Design review of a minibinder against an Imperialibacter protein

The surface this binder covered was a stretch of helix and several neighbouring loops, where aromatic side chains lay among polar and charged ones. It belonged to a carboxypeptidase regulatory-like domain-containing protein from Imperialibacter, and the sequence used may be a single domain of that protein. All structures and outcomes here come from prediction, and no affinity was measured.

Target sequence: MQFFKILSLALALSVFGCKRPAAKQSNAVVVTGTVFETQSYCGGAAPSEDRLAQMKIPKPLAGKVIYLKSGKVNNPEAPVVAEVTADERGEFSVSLEPGFYVMVDEKRVDKASYNYMMSNFAEKTENYTAVDKACLDKWVAEANLVFEVLAEANEPLNVTFHKPCSWNSFPCVTFIGERPR

Starting binder, 69 residues: QKEIFREFQRYYERFEEREEEYKEEAAKSGSKSYKEFKQDFFENFKKEKGLSEEEFRLLLRMFRVSYEQ

Structure prediction before any mutation:
């Protein structure tokens, strides 16, 4: 009778001992890159062509937070797989498993900006046209970068964000108000 | 009836026009960092207009206002 109780306890210990899964080997590789910014000319007088060309040159953007999701298009409802912050030189580093990724910022990371546009721009306002929903549907699915992470060497990434004039800060609407001086 | 997002746009433009003056003032003063000054500047808009935290954060997001520069 003692052997039955001992055997039952041993079986229970074997079952508990098997509930730990084997640790997954990480396939993650280090990916590096730089965040850049370009900006619109917002002055009253037309700039020279040289001035416009200089303003199109991307500049490193320090402190920018970027969000990565798996896939080839942005799904605002999909989980963020990584959040990185560019350093003082605009540079970042992140460990990722091989696969396809998109990069977005706070405007497209979730549906909050999309919902704000639909709520506040459903109809023409004093200063803006009504939002174009087809445009907004496309806009929210876009990413600033779509890239592939390979199992081996990966080239450094460059991602660029555009700073518009203040009156162009809302997607998929047209400013129809009086421009600031 | 003025639109709140248009009022925020004009407020943001005021900050941008004088941003370099504000950086110089903060550096000379020593009483507030430029980051603190920028935060206070935009928080004053939220207070004056009685905005919810949610709408205020969305406006900051749409104009990509960051205090980490």
């Amino acid at each position: 009778m003692q052997f039955f109780k001992i055997l039952s306890l041993a079986l229970a210990l074997s079952v508990f001992g098997c509930k730990r899964p084997a640790a997954k080997q990480s396939n993650a590789v280090v990916v590096t890159g730089t965040v850049f910014e370009t900006q619109s000319y917002c002055g009253g007088a037309a700039p020279s062509e040289d001035r416009l060309a200089q303003m199109k040159i991307p500049k490193p953007l320090a402190g920018k937070v970027i969000y990565l999701k798996s896939g080839k298009v942005n799904n605002p409802e999909a989980p963020v797989v990584a959040e990185v912050t560019a350093d003082e030189r605009g540079e970042f580093s992140v460990s990722l498993e091989p696969g396809f990724y998109v990069m977005v910022d706070e405007k497209r990371v979730d549906k909050a900006s999309y919902n704000y546009m639909m709520s506040n721009f459903a109809e023409k306002t004093e200063n803006y046209t009504a939002v174009d929903k087809a445009c907004l549907d496309k806009w929210v699915a876009e990413a600033n970068l779509v890239f592939e992470v390979l199992a081996e060497a990966n080239e450094p990434l460059n991602v660029t964000f555009h700073k518009p004039c203040s009156w162009n800060s809302f997607p998929c609407v047209t400013f129809i108000g009086e421009r600031p001086r | 009836q003025k639109e709140i997002f248009r009022e925020f746009q004009r407020y943001y433009e005021r900050f941008e026009e004088r941003e370099e003056e504000y950086k110089e003032e903060a550096a000379k003063s020593g009483s507030k960092s430029y980051k603190e000054f920028k935060q206070d500047f935009f928080e004053n808009f939220k207070k004056e207009k009685g905005l919810s935290e949610e709408e205020f954060r969305l406006l900051l997001r749409m104009f990509r206002v960051s205090y980490e520069q």

The binder's first helix ran past the target's Asn127, Tyr128 and Ser166, while its third helix met the target's Lys107, Tyr116 and Phe170. Each round made one substitution in the running best, which began as the starting design.

The first round changed the binder's Gln9 to Leu, which was predicted to be very harmful to binding. In the first helix, Gln9 had hydrogen-bonded to the target's Tyr128 and rested against Ser166 and Trp167. The variant could not be placed reliably on the target. Leucine has no polar group, so losing that hydrogen bond was a plausible cause.

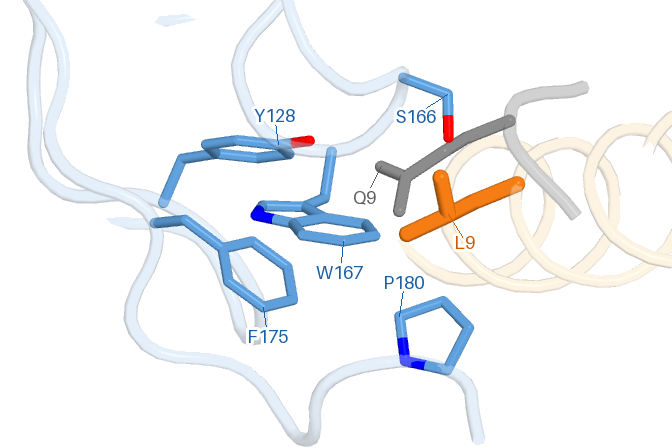
Gln9 to Leu, with the old side chain gray, the new one orange, and target residues including Tyr128, Ser166 and Trp167 blue. These views use one predicted model apiece and draw its polar contacts as dashes; the description keeps to bonds found in a majority of the models.

Next came Glu13 to Met, and the computed verdict was a badly impaired binder. One turn further along the helix, Glu13 had hydrogen-bonded to the target's Ser166 and touched Pro180. Methionine kept Pro180 and reached Trp167 but let go of Ser166. The binder's Glu16 picked up the Ser166 backbone, while its Arg6 lost the target's Phe175 and Glu178. Nonpolar contact apparently made a poor replacement for the hydrogen bond.

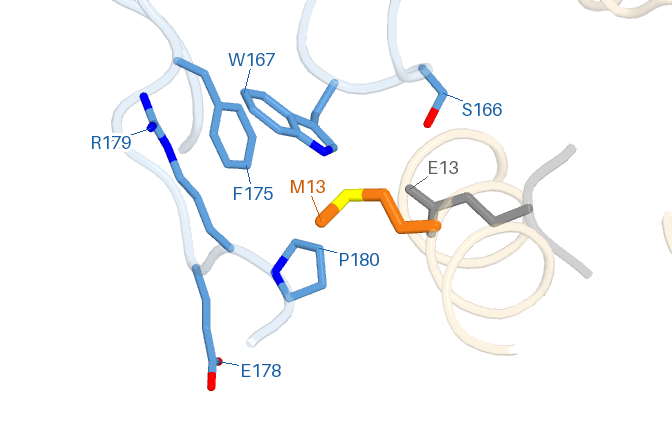
Glu13 to Met, near the target's Ser166, Trp167 and Pro180.

The prediction for Ser29 to Arg placed it far below the running best. Neither side chain at this first-helix position made lasting contact with the target. Elsewhere, the binder's Phe5 lost the target's Thr125, and its Arg6 lost a hydrogen bond to the Glu178 backbone. These distant changes did not readily explain so large a drop.

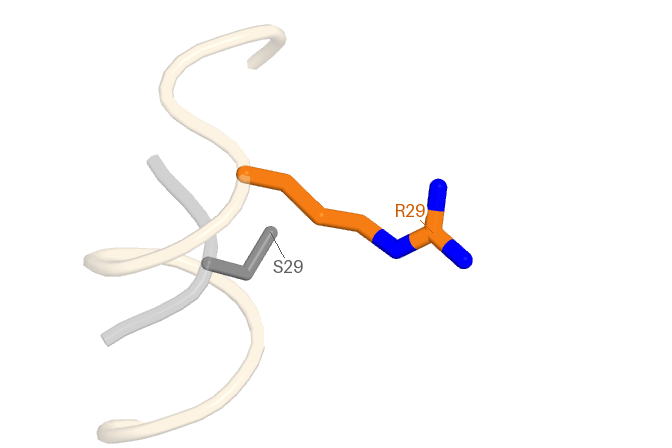
Ser29 to Arg, with no target residue near enough to be drawn.

Leu58 to Met was, as I read the prediction, a gain for binding, and it became the running best. In the third helix, both residues lay against the target's Ala112 and Tyr116, so no new partner accounted for the difference. Methionine is unbranched and flexible, and it may have fitted more closely between the small alanine and the tyrosine ring.

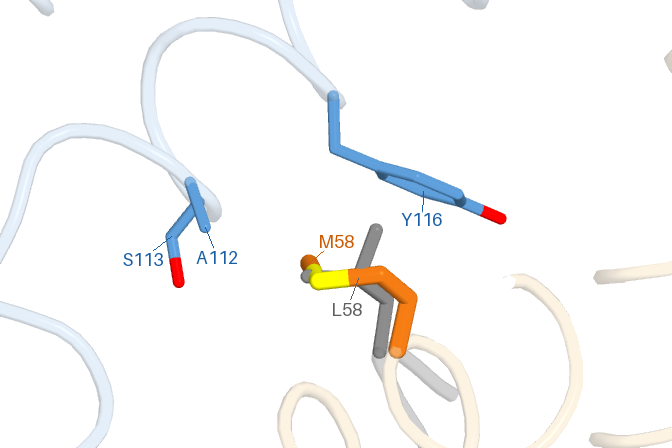
Leu58 to Met, beside the target's Ala112, Ser113 and Tyr116.

The modelled effect of Met58 to Trp was strongly negative. Where methionine had nestled against the target's Ala112 and Tyr116, tryptophan left the binder without a dependable position. Its rigid double ring was probably too much for a site that had accepted leucine and methionine.

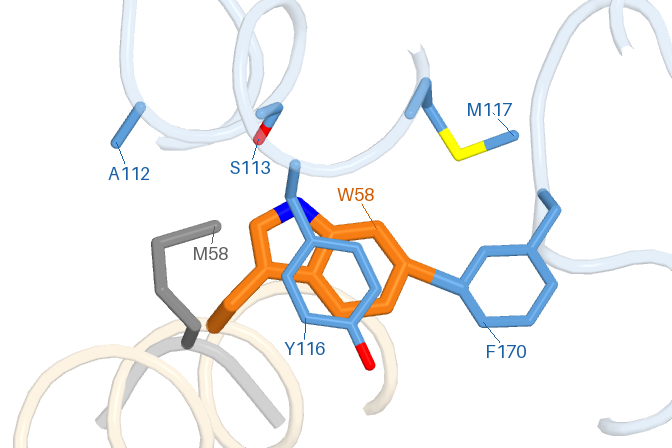
Met58 to Trp, near the target's Ala112, Tyr116 and Met117.

Met62 to Glu, compared with the running best, produced much looser predicted binding. Met62 sat in the third helix among the target's Lys107, Ser113, Tyr116, Met117, Phe170 and Pro171, and its backbone hydrogen-bonded to Lys107. No convincing complex emerged with glutamate. A charge in this largely nonpolar pocket would probably give up its water for little return, even with a lysine nearby.

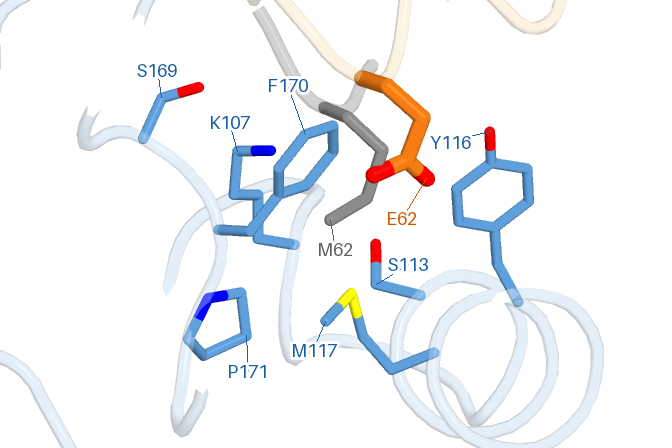
Met62 to Glu, among the target's Lys107, Tyr116, Met117 and Phe170.

For binding to the target, Tyr12 to Arg was computed to be very damaging. Tyr12, in the first helix, had leaned on the target's Ser166, and the variant's placement was uncertain. That modest contact hardly explained the result. The ring may have supported the binder's own fold, or arginine may have been repelled by the target's nearby Lys163.

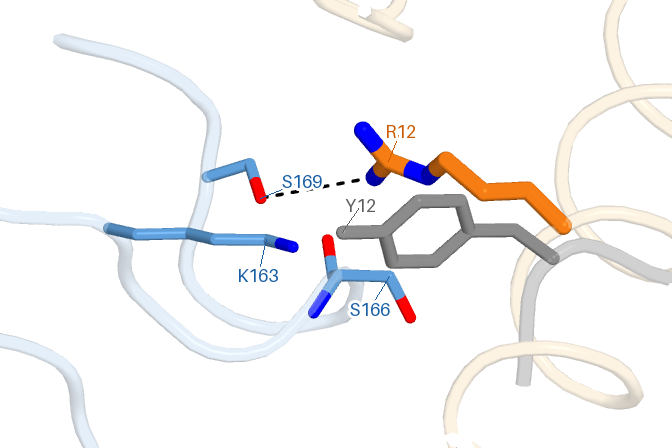
Tyr12 to Arg, near the target's Lys163, Ser166 and Ser169.

The Met58 to Tyr variant was predicted to be a severely impaired binder. The contact with the target's Ala112 and Tyr116 gave way to a complex that could not be trusted. Tyrosine is smaller than tryptophan, but its ring was perhaps still too broad and stiff for the site.

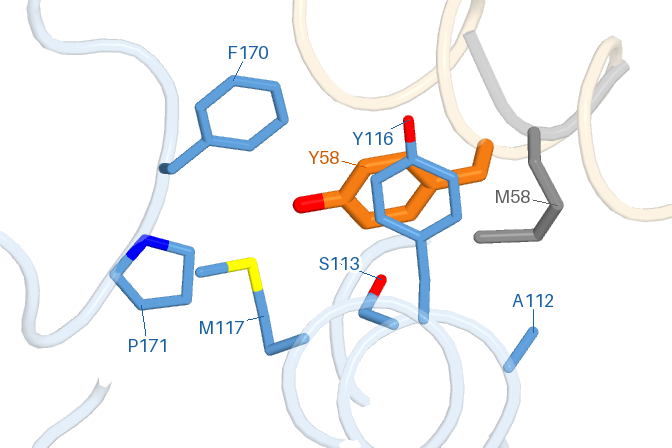
Met58 to Tyr, near the target's Ala112, Ser113 and Tyr116.

Arg64 to Met came out level with the running best in the prediction and was not kept. In the loop after the third helix, Arg64 had formed a salt bridge with the target's Asp105 while lying near the positive Lys64 and Lys107 of the target. Methionine shed both attraction and repulsion, stayed against Lys107, and reached the target's Lys163, which hydrogen-bonded to its backbone. The binder's Tyr12 also bonded to Lys163, while Glu16 lost its salt bridge there. The gains and losses seemed to cancel.

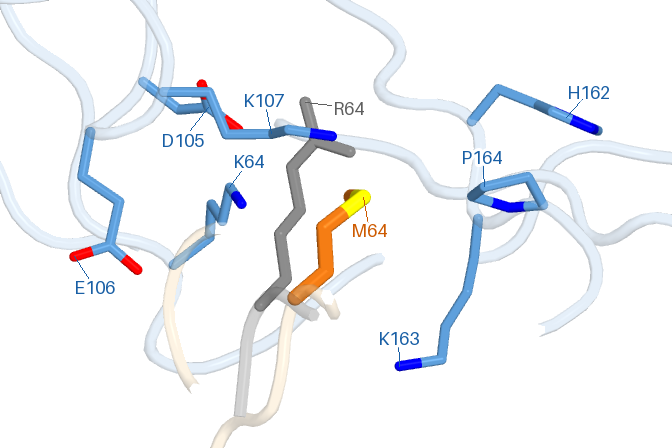
Arg64 to Met, near the target's Lys64, Asp105, Lys107 and Lys163.

I read Arg61 to Gln as a heavy predicted loss for binding. From the third helix, Arg61 had made a salt bridge with the target's Asp110, hydrogen-bonded to the Glu106 backbone and lain along Glu106 and Lys107. The variant had no reliable binding position. Glutamine is shorter and uncharged, which suggested that this acidic spot needed arginine's reach, its charge or both.

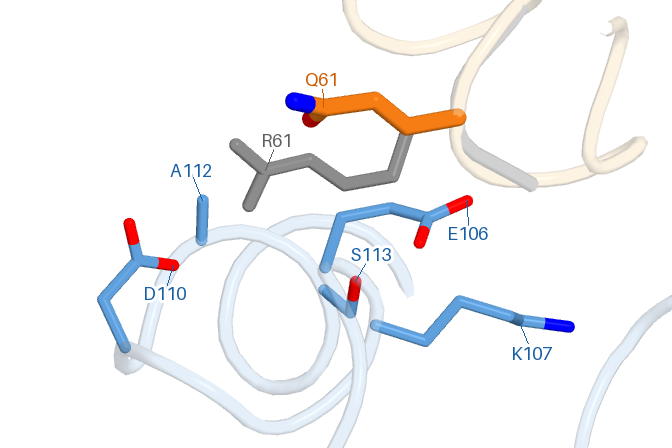
Arg61 to Gln, with the variant laid onto the earlier design's pose near the target's Glu106, Lys107 and Asp110.

The computed effect of Gln9 to Phe was sharply negative. As with leucine, no credible complex was found. An aromatic ring might seem a good neighbour for the target's Tyr128 and Trp167, but it could not reproduce glutamine's hydrogen bond to Tyr128. Both variants pointed to a need for a polar side chain here.

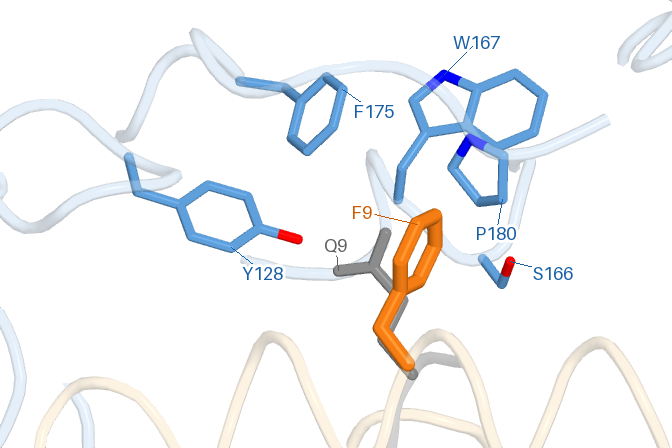
Gln9 to Phe, near the target's Tyr128, Ser166 and Trp167.

Arg6 to Asp gave tighter predicted binding and became the running best, joining Met58. Near the start of the first helix, Arg6 had touched the target's Asn127 and Phe175 and hydrogen-bonded to the Glu178 backbone. Aspartate kept only Asn127, now with a hydrogen bond, and sat near the like-charged Glu126. The binder's Glu3 lost its own bond to Asn127, and Gln9 lost the target's Trp167. A short side chain may have held Asn127 more firmly, though the contacts alone did not make the gain obvious.

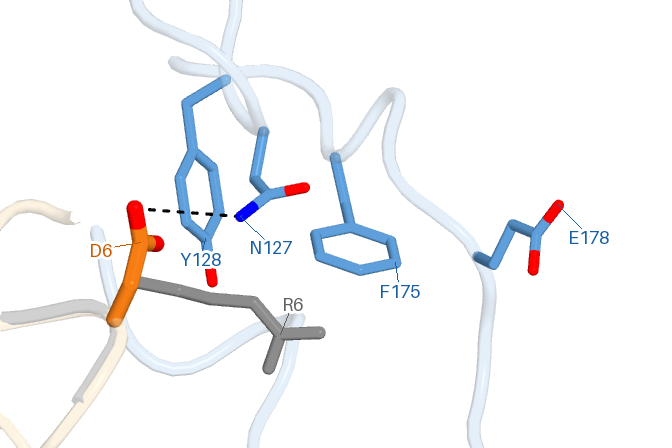
Arg6 to Asp, near the target's Asn127, Phe175 and Glu178.

Glu13 to Met, now made alongside Asp6 and Met58, was predicted to do serious harm. Methionine again abandoned the hydrogen bond to the target's Ser166, this time touching Trp167, Arg179 and Pro180. The binder's Glu16 bonded to Ser166 and lost its salt bridge with Lys163, while Arg61 and Met62 no longer pressed against the target's Lys107. The same result in two backgrounds strengthened the case for a polar partner to Ser166 at position 13.

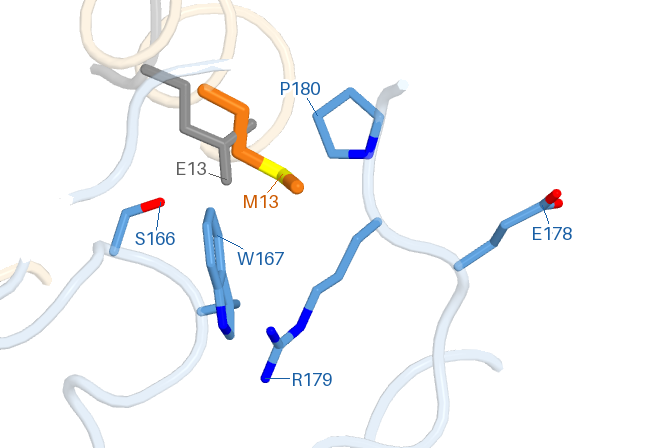
Glu13 to Met, near the target's Ser166, Trp167, Arg179 and Pro180.

For Met58 to Phe, the modelled verdict was a much poorer binder, with no trustworthy arrangement on the target. Phenylalanine lacks tyrosine's hydroxyl, so polarity was unlikely to be the shared problem. The spot beside the target's Ala112 and Tyr116 appeared to disfavor the bulk and stiffness of an aromatic ring.

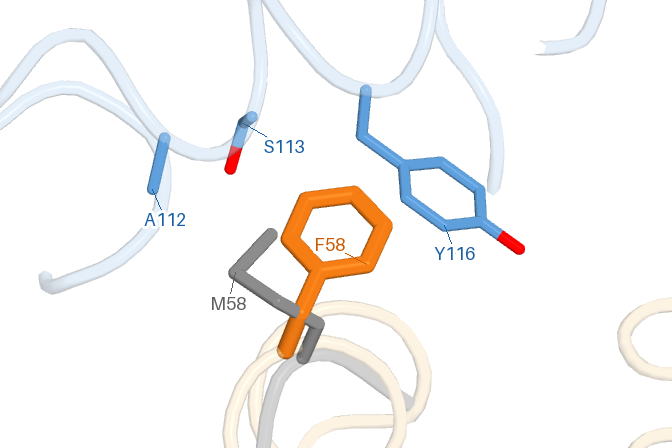
Met58 to Phe, beside the target's Ala112, Ser113 and Tyr116.

The prediction put Gln69 to Asp about even with the running best, and it was not carried forward. At the binder's tail, Gln69 had rested on the target's Leu61, whereas aspartate only grazed Ala62. This peripheral contact seemed to contribute little.

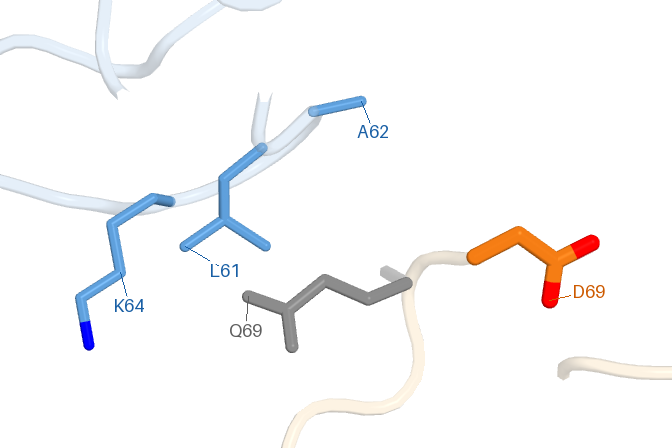
Gln69 to Asp, near the target's Leu61, Ala62 and Lys64.

The best design overall carried Leu58 to Met and Arg6 to Asp. It was predicted to bind far better than the starting design, and its interface was modelled with confidence.

Final binder: QKEIFDEFQRYYERFEEREEEYKEEAAKSGSKSYKEFKQDFFENFKKEKGLSEEEFRMLLRMFRVSYEQ

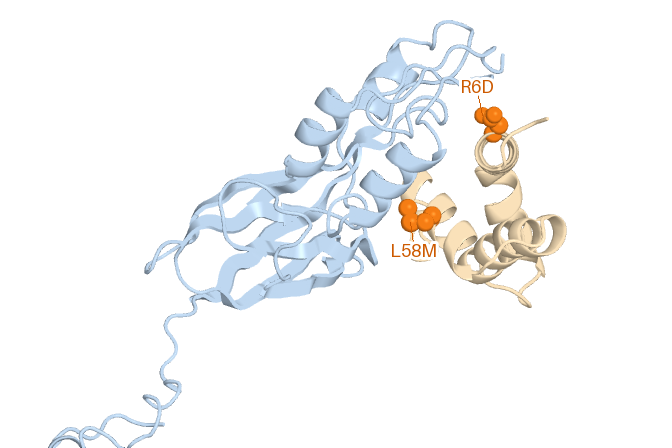
The whole final complex, with the target pale blue, the binder pale orange and the side chains that differ from the start as orange spheres.

On the third helix, the predictions favored flexible nonpolar side chains against the target's helix: methionine at 58 on Ala112 and Tyr116, and methionine at 62 between Tyr116, Met117 and Phe170. Beside them they favored arginine at 61, paired with the target's Asp110. On the first helix they favored hydrogen-bonding side chains, with Asp6 meeting the target's Asn127, Gln9 meeting Tyr128 and Glu13 meeting Ser166, and they preferred tyrosine to arginine at 12. The binder's Phe5 and Phe63 both lay against the target's Phe170, and its Glu16 paired with Lys163, but these were never varied.

Binder positions 64 and 69 each tolerated the one alternative tried. The predictions argued against aromatic rings at 58, a negative charge at 62, losing the arginine at 61, and nonpolar residues at 9 or 13. They also disfavored arginine at 29, even though that position lay away from the target.